Building a Nanobody Against a DUF4440 Domain, One Mutant at a Time

The target is a DUF4440 domain-containing protein from unclassified Hyphomicrobiales, and the binder is a nanobody. All structures and outcomes here are computed by a structure prediction model; nothing has been tested at the bench, so real binding remains unknown.

Target sequence: MERSLLDCATAEIVERHEFFVRWYTDPSPDGAEFARSETAFDAEFVMVTPDGDAHGHAQVIEFLRGARGSADAGFRIAIEAVEPLWQGEDAILVGYVEAQQRDGLSTRRRSSALFVRSEAAPQGVAWRHLQETWLDMKT

Starting nanobody: DVQLQESGGGLVQAGGSLRLSCAASGSSILFYSVGWWRQAPGKEREFVARIFYNGSIELADSVKGRFTISIDSAENTLALQMNRLKPEDTAVYYCFASFDFRYWGQGTQVTVSS

Predicted complex (target, then binder):
Amino acid sequence: MERSLLDCATAEIVERHEFFVRWYTDPSPDGAEFARSETAFDAEFVMVTPDGDAHGHAQVIEFLRGARGSADAGFRIAIEAVEPLWQGEDAILVGYVEAQQRDGLSTRRRSSALFVRSEAAPQGVAWRHLQETWLDMKT
Amino acid sequence: DVQLQESGGGLVQAGGSLRLSCAASGSSILFYSVGWWRQAPGKEREFVARIFYNGSIELADSVKGRFTISIDSAENTLALQMNRLKPEDTAVYYCFASFDFRYWGQGTQVTVSS
């Protein structure tokens, strides 16, 4: 039985954020894990950050590469319920809330993510577009 | 992660100028949208100026025509040129960088006397 697009996307969201926590908090991580995580992102991936900047695939990967070991040991990410917003034959748009603890601060953001089917990707779907918005309206 | 250190604050007479600088380390400033916010005593922190990742610039209405924001990529620094200063510009000025998280400097005091 094939996994649904929602199951693939949900697993990808959770697994990728678990990887981010390991990568950001470990100054000497296994480079093979990073290489496998790179395959999760479609070549045309765009991320729109919570403060409104758009970054393409190359910029996001280079940012992640430089982020190795850069966060405090208390850095944690929790993903709240992933819900489908729209689904086509080979793509799904999902929404979720991401809660972080970082540098002693708690933040929340609402994310909308478009995934496309990809046999090369670890969970069978690749990130194609991500847009995030702060849930805390204070600056 | 990026670390930010402001400098250049001080006391200046109304009508005068100051140039603030923000040195970035640990990462290239070009990865981020960067800018300045300020906070006067008893007030909320307010936006001053920003350079978006794509190079576009946004200035608060209250500083348009008086303040200029720029990046020196070779020195990995952000600058704020403040001209025709008013007592209302008195505040602690914070350097700001943003990607997936917001990073702040420690702040530099600007005091504009009448």
């Amino acid at each position: 039985m094939e996994r649904s697009l929602l199951d693939c996307a949900t697993a990808e969201i959770v697994e990728r954020h678990e990887f981010f926590v390991r990568w950001y908090t470990d100054p000497s991580p296994d480079g093979a894990e990073f290489a496998r995580s790179e395959t999760a992102f479609d070549a045309e991936f765009v991320m729109v950050t919570p403060d409104g900047d758009a970054h393409g695939h190359a910029q996001v990967i280079e940012f992640l590469r430089g982020a190795r070991g850069s966060a405090d040991a208390g850095f944690r990410i929790a993903i709240e319920a992933v819900e489908p917003l729209w689904q086509g034959e080979d793509a799904i748009l999902v929404g979720y809330v991401e809660a972080q603890q970082r540098d002693g601060l708690s933040t929340r953001r609402r994310s909308s993510a478009l995934f496309v089917r990809s046999e090369a990707a670890p969970q069978g779907v690749a990130w194609r577009h991500l847009q995030e918005t702060w849930l805390d309206m204070k600056t | 992660d990026v670390q930010l250190q402001e400098s250049g604050g001080g006391l200046v007479q109304a009508g005068g100028s100051l140039r603030l600088s923000c040195a970035a380390s640990g990462s290239s400033i070009l990865f981020y949208s960067v800018g300045w916010w300020r906070q006067a005593p008893g007030k909320e922190r307010e936006f001053v100026a920003r350079i978006f990742y794509n190079g576009s610039i946004e200035l608060a209405d209250s500083v348009k025509g008086r303040f200029t924001i720029s990046i020196d990529s070779a020195e990995n620094t952000l600058a704020l040129q403040m001209n025709r200063l008013k007592p209302e510009d008195t505040a602690v000025y914070y350097c700001f960088a943003s990607f997936d998280f917001r990073y702040w400097g420690q702040g530099t005091q600007v005091t504009v006397s009448s």

Residues are numbered sequentially along each chain, not by an antibody scheme. In the starting pose, CDR1 lies along a target helix, with Phe31 and Tyr32 against the target's Phe63 and Ser33 hydrogen-bonded to its Asp53. CDR2 reaches the same region through Arg50 and Tyr53. CDR3 fills the middle: Phe99 rests on the target's His55, Val60 and Phe63, while the binder's Asp100 and Arg102 form salt bridges with the target's Arg102 and Asp51. Each mutant below is compared with the incumbent, the best design so far.

Trial 1. After Ser33Ala + Phe101Trp + Arg102Pro, the binder is predicted to show a large loss in affinity relative to the incumbent, which stays the starting design. Ser33 had a hydrogen bond to the target's Asp53, Phe101 lay on its Arg102, and the binder's Arg102 paired with its Asp51. The model cannot place the mutant reliably, so no new contacts can be read. One likely factor is that proline carries no charge to pair with Asp51.

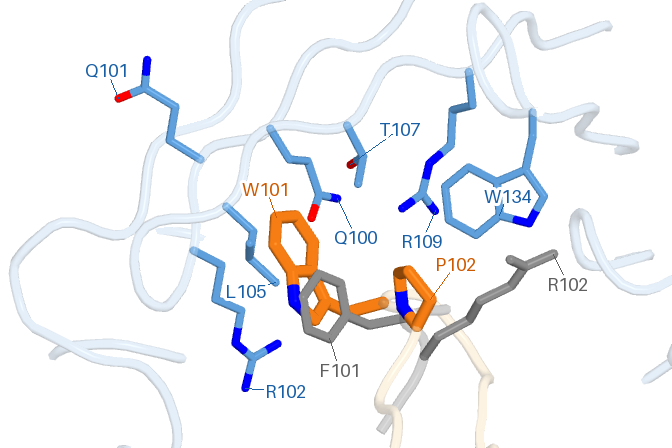
Close-up of Phe101Trp and Arg102Pro near target residues Arg102, Arg109 and Trp134, with old side chains gray, new ones orange and the target's residues blue. Only one of the repeated predictions is pictured each time, with dashes for its possible hydrogen bonds; the description keeps to bonds found in a majority of the models.

Trial 2. Bearing Ser27Met + Tyr32Phe + Ser33Leu, all in CDR1, the binder is predicted to bind the target more strongly, and all three replacements carry forward. Met27 now rests on the target's Phe63 and Gly66, where Ser27 had no steady contact. Phe32 keeps its predecessor's place on Phe63. Leu33 swaps a side-chain hydrogen bond to Asp53 for a backbone one, and also lies against Asp51 and Asp53. The added nonpolar surface probably helps, though the three effects cannot be separated.

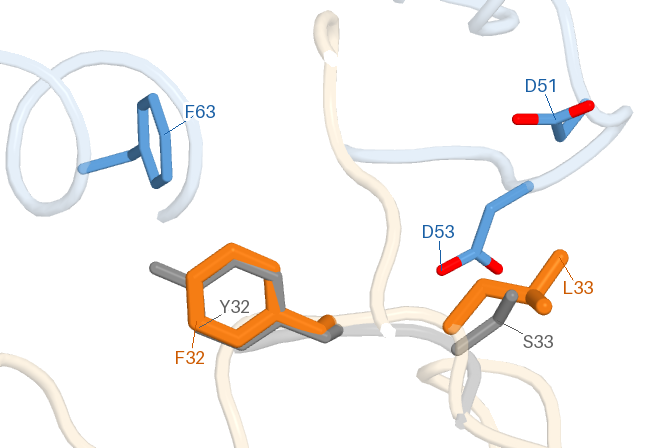
Close-up of Ser33Leu and Tyr32Phe with the target's Asp51, Asp53 and Phe63.

Trial 3. Now, when it comes to Phe31Arg + Phe52Leu + Tyr53His + Phe96Val, predicted binding to the target gets much worse, and the incumbent stands. Phe31 had covered the target's Glu62 and Phe63, Phe52 touched Asp53, and Tyr53 held Asp53, His55 and Gln59; Phe96, in CDR3, made only glancing contact with Asp51. The mutant's pose is too uncertain to interpret. An arginine near Glu62 looks reasonable on charge alone, so the contacts do not explain the size of the drop.

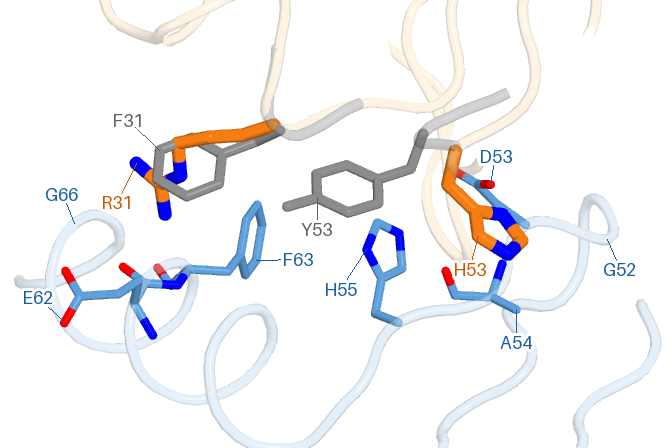
Close-up of Tyr53His and Phe31Arg, laid onto the earlier design's pose, near the target's Asp53, His55, Glu62 and Phe63.

Trial 4. After Met27Ser + Phe31Gly + Tyr53Phe + Asp100Gly, the binder is predicted to show a loss in affinity relative to the incumbent, which is kept. Ser27 has no steady contact, and Gly31 merely grazes the target's His55 where Phe31 had covered Glu62 and Phe63. Phe53 gives up a hydrogen bond to Gln59 but keeps its other contacts, and Gly100 keeps the backbone hydrogen bond to Arg109. The thinner cover over Phe63 may be the main cost, although four changes are mixed here.

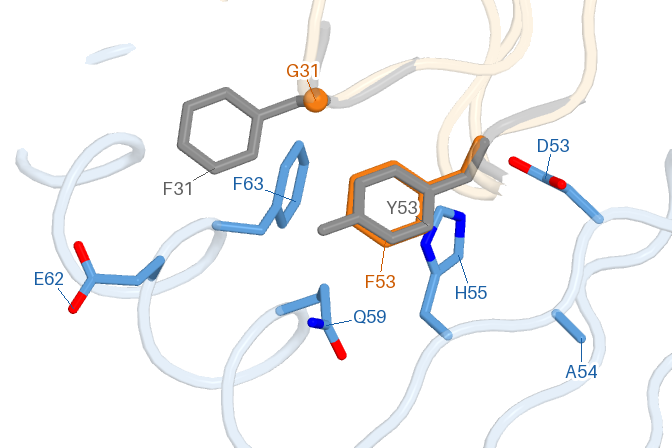
Close-up of Tyr53Phe and Phe31Gly with the target's Asp53, His55, Gln59, Glu62 and Phe63.

Trial 5. Bearing Phe31Leu + Leu33Ser + Phe101Tyr, the binder is predicted to bind the target with about the same strength, so none of the three is adopted. Leu31 covers the target's Glu62 and Phe63 as Phe31 did, and adds Gln59. Ser33 returns to a side-chain hydrogen bond with Asp53, losing leucine's backbone bond and its contact with Asp51. Tyr101 stays on the target's Arg102 and gains a hydrogen bond to Asp103. Gains and losses plausibly cancel.

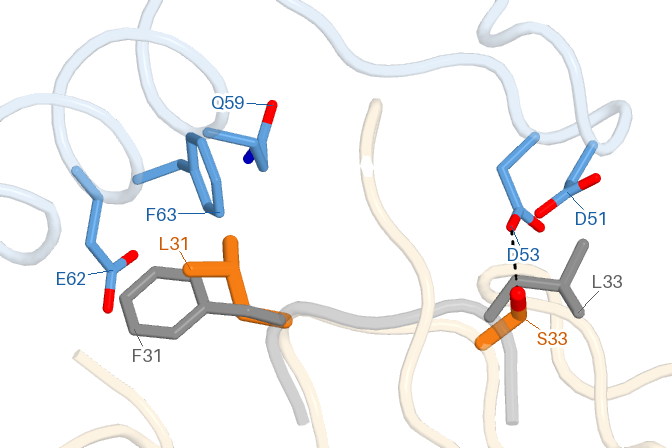
Close-up of Phe31Leu and Leu33Ser with the target's Asp51, Asp53, Gln59, Glu62 and Phe63.

Trial 6. Now, when it comes to Phe31Tyr + Phe96His + Phe99Glu + Phe101Ile, predicted binding to the target gets much worse, and the incumbent is unchanged. Phe99 in CDR3 had rested on the target's His55 and Phe63, Phe31 on Glu62 and Phe63, and Phe101 on Arg102, with Phe96 at the margin. No trustworthy pose emerges for the mutant. A likely contributor is Glu99, which would bring a negative charge to a largely nonpolar contact.

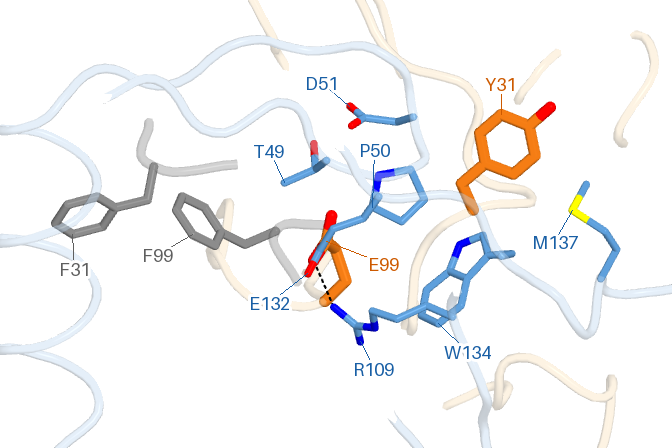
Close-up of Phe99Glu and Phe31Tyr near the target's Thr49, Asp51, Arg109 and Trp134.

Trial 7. After Leu30Ser + Phe31Leu + Phe52Trp + Phe101Trp, the binder is predicted to show a gain in affinity over the incumbent, and all four replacements carry forward. Residue 30 has no steady contact before or after. Leu31 adds Gln59 to the Glu62 and Phe63 contacts, and Trp52 in CDR2 touches Gly52 as well as Asp53. Trp101 keeps the target's Arg102, adds Leu105, Thr107 and Trp134, and hydrogen-bonds to Asp103. Tryptophan's larger aromatic surface may account for part of the gain, but no single change is isolated.

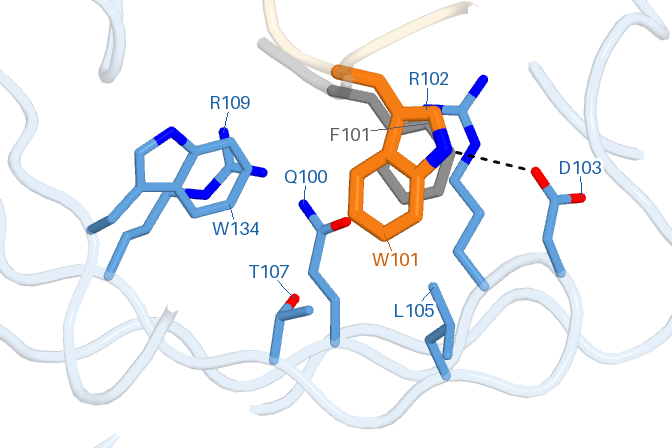
Close-up of Phe101Trp with the target's Arg102, Asp103, Leu105, Thr107 and Trp134.

Trial 8. Bearing Ser98Tyr + Phe99Tyr, neighbors in CDR3, the binder is predicted to bind the target far less strongly, and the incumbent holds. Ser98 had been snug against the target's Asp51 with a hydrogen bond to it, while Phe99 sat on His55, Val60 and Phe63. The mutant cannot be positioned with confidence. Tyrosine is much larger than serine, so crowding beside Asp51 is a reasonable suspicion.

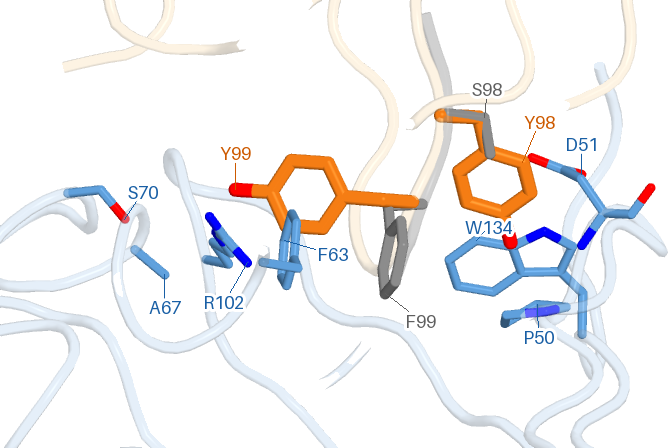
Close-up of Phe99Tyr and Ser98Tyr, laid onto the earlier design's pose, near the target's Asp51, Phe63 and Arg102.

Trial 9. Now, when it comes to Phe99Tyr + Asp100Leu + Arg102Tyr + Tyr103His, predicted binding to the target gets much worse, and nothing is carried forward. The incumbent's Asp100 pairs with the target's Arg102, the binder's Arg102 pairs with the target's Asp51, and Tyr103 hydrogen-bonds to the target's Arg102. The mutant's placement is unreliable. Leucine and tyrosine cannot supply the two lost charges, which probably matters here.

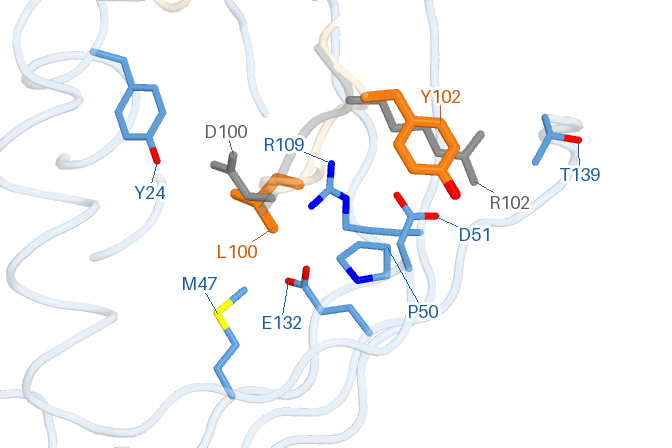
Close-up of Asp100Leu and Arg102Tyr, laid onto the earlier design's pose, near the target's Tyr24, Asp51, Arg109 and Glu132.

Trial 10. After Phe32Tyr + Arg102Val, the binder is predicted to show a large loss in affinity relative to the incumbent, which remains in place. This pose is readable. Tyr32 still lies on the target's Phe63, but Val102 only skims Asp51 and Trp134, and the salt bridge to Asp51 is gone. Contacts from Asp1 and Met27 also disappear. The missing positive charge is the likeliest cause, since Tyr32 keeps its contact.

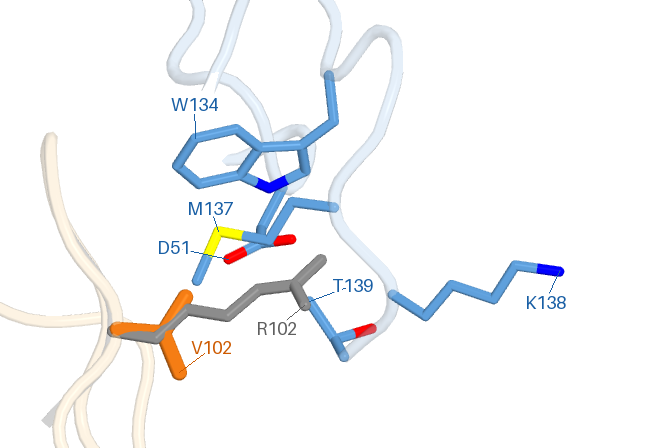
Close-up of Arg102Val with the target's Asp51, Trp134, Met137, Lys138 and Thr139.

Trial 11. Bearing Leu33His + Phe99Asn, the binder is predicted to bind the target far less strongly, so the incumbent continues. Leu33 had rested on the target's Asp53 with a backbone hydrogen bond, and Phe99 on His55, Val60 and Phe63. The mutant yields no dependable pose. Asparagine is smaller and more polar than phenylalanine, which probably suits Val60 and Phe63 poorly.

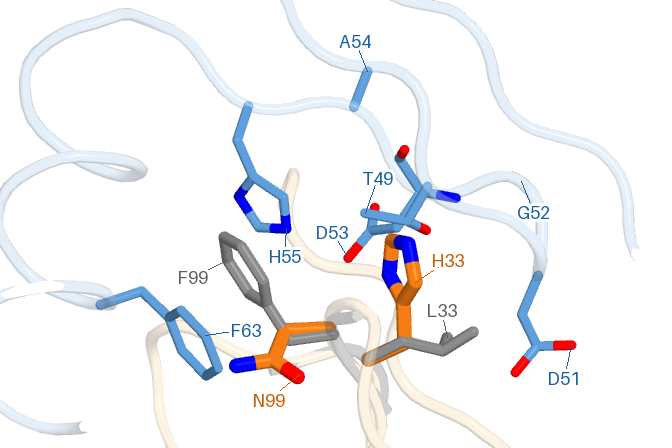
Close-up of Phe99Asn and Leu33His, laid onto the earlier design's pose, near the target's Asp51, Asp53, His55 and Phe63.

Trial 12. Now, when it comes to Phe96Asp + Ser98Val + Phe99Trp + Tyr103Asp, predicted binding to the target gets much worse, and the incumbent stays. Trp99 keeps all of phenylalanine's contacts and even adds a backbone hydrogen bond to Thr49. Val98 still touches Asp51 but loses the hydrogen bond, and Asp103 loses the one to the target's Arg102. Those lost polar contacts may contribute, but they hardly account for so large a fall.

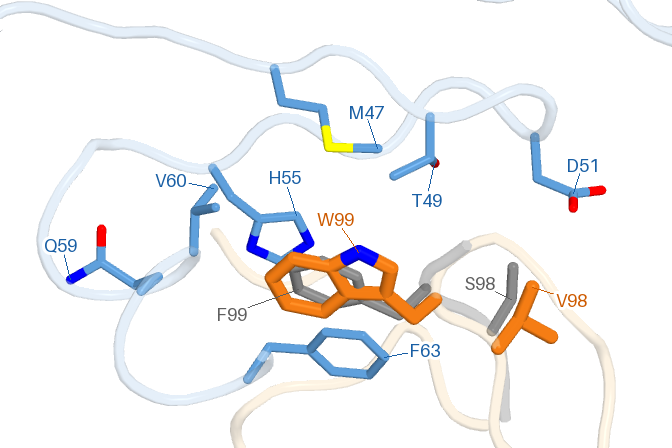
Close-up of Phe99Trp and Ser98Val with the target's Thr49, Asp51, His55, Val60 and Phe63.

Trial 13. After Met27Thr + Leu33His, the binder is predicted to show a large loss in affinity relative to the incumbent, which is retained. Thr27 makes no steady contact where Met27 had rested on the target's Phe63 and Gly66. His33 stays against Asp53 but loses the backbone hydrogen bond, and nearby Leu31 lets go of Gln59 and Phe63. Threonine is probably too short to reach the helix, though the two replacements cannot be told apart.

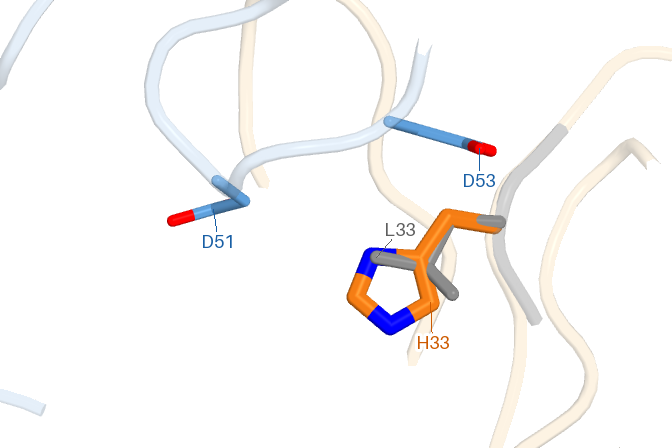
Close-up of Leu33His with the target's Asp51 and Asp53.

Trial 14. Bearing Met27Gln + Asp100Glu, the binder is predicted to bind the target more strongly, and both replacements carry forward. Gln27 leaves Phe63 but keeps Gly66, and its side chain hydrogen-bonds to the backbone of Glu62. Glu100 gives up Tyr24 and the salt bridge to the target's Arg102 for one to Arg109, despite like charges nearby at Glu98 and Glu132. Trp101 shifts onto Tyr24, Phe63 and Phe75, leaving Thr107 and Trp134. The longer acid's new charge pair may help, but Gln27 could share the credit.

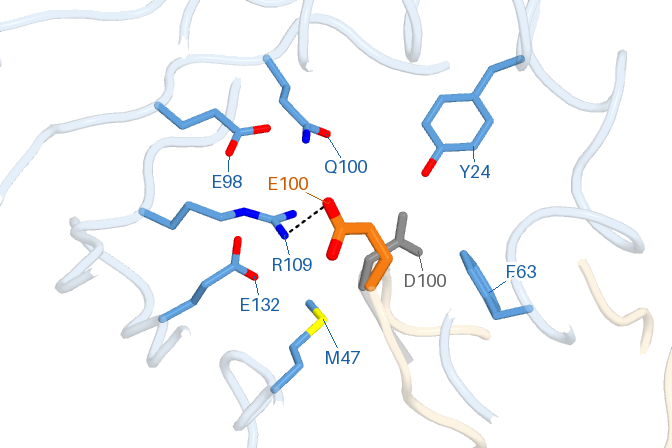
Close-up of Asp100Glu with the target's Tyr24, Phe63, Glu98, Arg109 and Glu132.

Trial 15. Now, when it comes to Leu33Asp + Tyr103Arg, predicted binding to the target gets much worse, and the incumbent is untouched. Asp33 remains against the target's Asp53 but loses leucine's backbone hydrogen bond. Arg103 lies on Phe63, which Tyr103 had only brushed. Gln27 also loses its bond to Glu62. Repulsion between two acids, Asp33 and the target's Asp53, is a plausible cause.

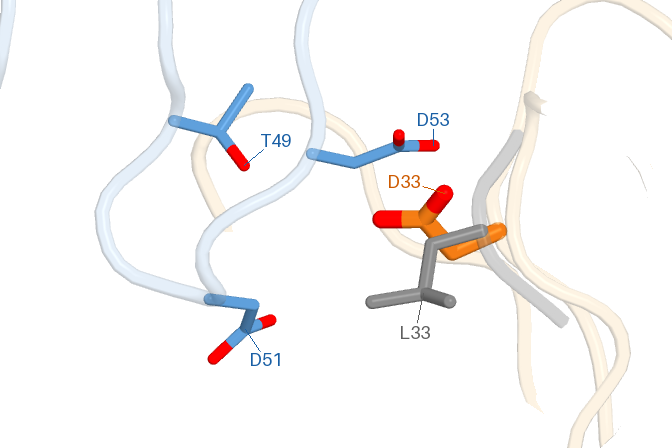
Close-up of Leu33Asp with the target's Thr49, Asp51 and Asp53.

Trial 16. After Leu31Ile + Phe99Tyr + Arg102Val, the binder is predicted to show a large loss in affinity relative to the incumbent, which keeps its place. Leu31 had covered the target's Gln59, Glu62 and Phe63, Phe99 its His55, Val60 and Phe63, and the binder's Arg102 its Asp51 and Trp134. The model settles on no clear arrangement for the mutant. Valine again removes the charge that paired with Asp51, a likely part of the problem.

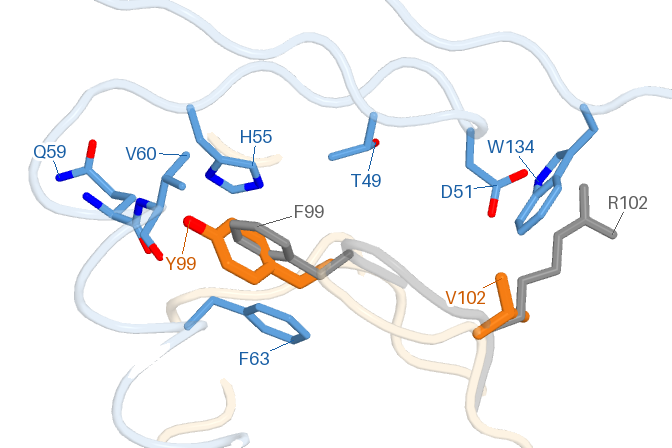
Close-up of Phe99Tyr and Arg102Val, laid onto the earlier design's pose, near the target's Asp51, His55, Val60, Phe63 and Trp134.

The overall best is the mutant from trial 14, predicted to bind far more strongly than the starting design. It carries Ser27Gln, Leu30Ser, Phe31Leu, Tyr32Phe, Ser33Leu, Phe52Trp, Asp100Glu and Phe101Trp.

Final nanobody: DVQLQESGGGLVQAGGSLRLSCAASGQSISLFLVGWWRQAPGKEREFVARIWYNGSIELADSVKGRFTISIDSAENTLALQMNRLKPEDTAVYYCFASFEWRYWGQGTQVTVSS

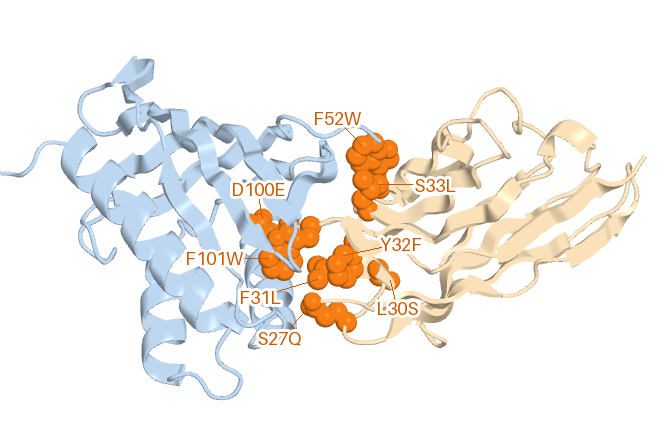
The whole final complex, with the target pale blue, the binder pale orange and the side chains that differ from the start shown as orange spheres.

What does this target want from a binder? The predictions favor a nonpolar core around the target's Phe63, ringed by well-placed charges. At position 99, phenylalanine is the choice to keep: tyrosine, tryptophan, asparagine and glutamate all appear only in much weaker mutants, though always with other changes. At 102, arginine suits the target's Asp51, and proline, tyrosine and valine all coincide with large losses.

In CDR1, leucine at 31 and 33 and phenylalanine at 32 sit in the best design. Serine at 33 also appears in a mutant at parity, so leucine there is favored rather than essential. Position 27 seems to need reach: methionine and glutamine touch the helix, while serine and threonine do not. Tryptophan at 52 and 101 arrives with a gain, but in company.

At 100, an acid suits the target's arginines, with glutamate in the best design. Small, polar Ser98 fits beside Asp51, and Tyr53 is best left alone, since its replacements appear only in weaker mutants. The main things to avoid are an acid at 33 facing Asp53, a charged or polar side chain at 99, and the loss of positive charge at 102.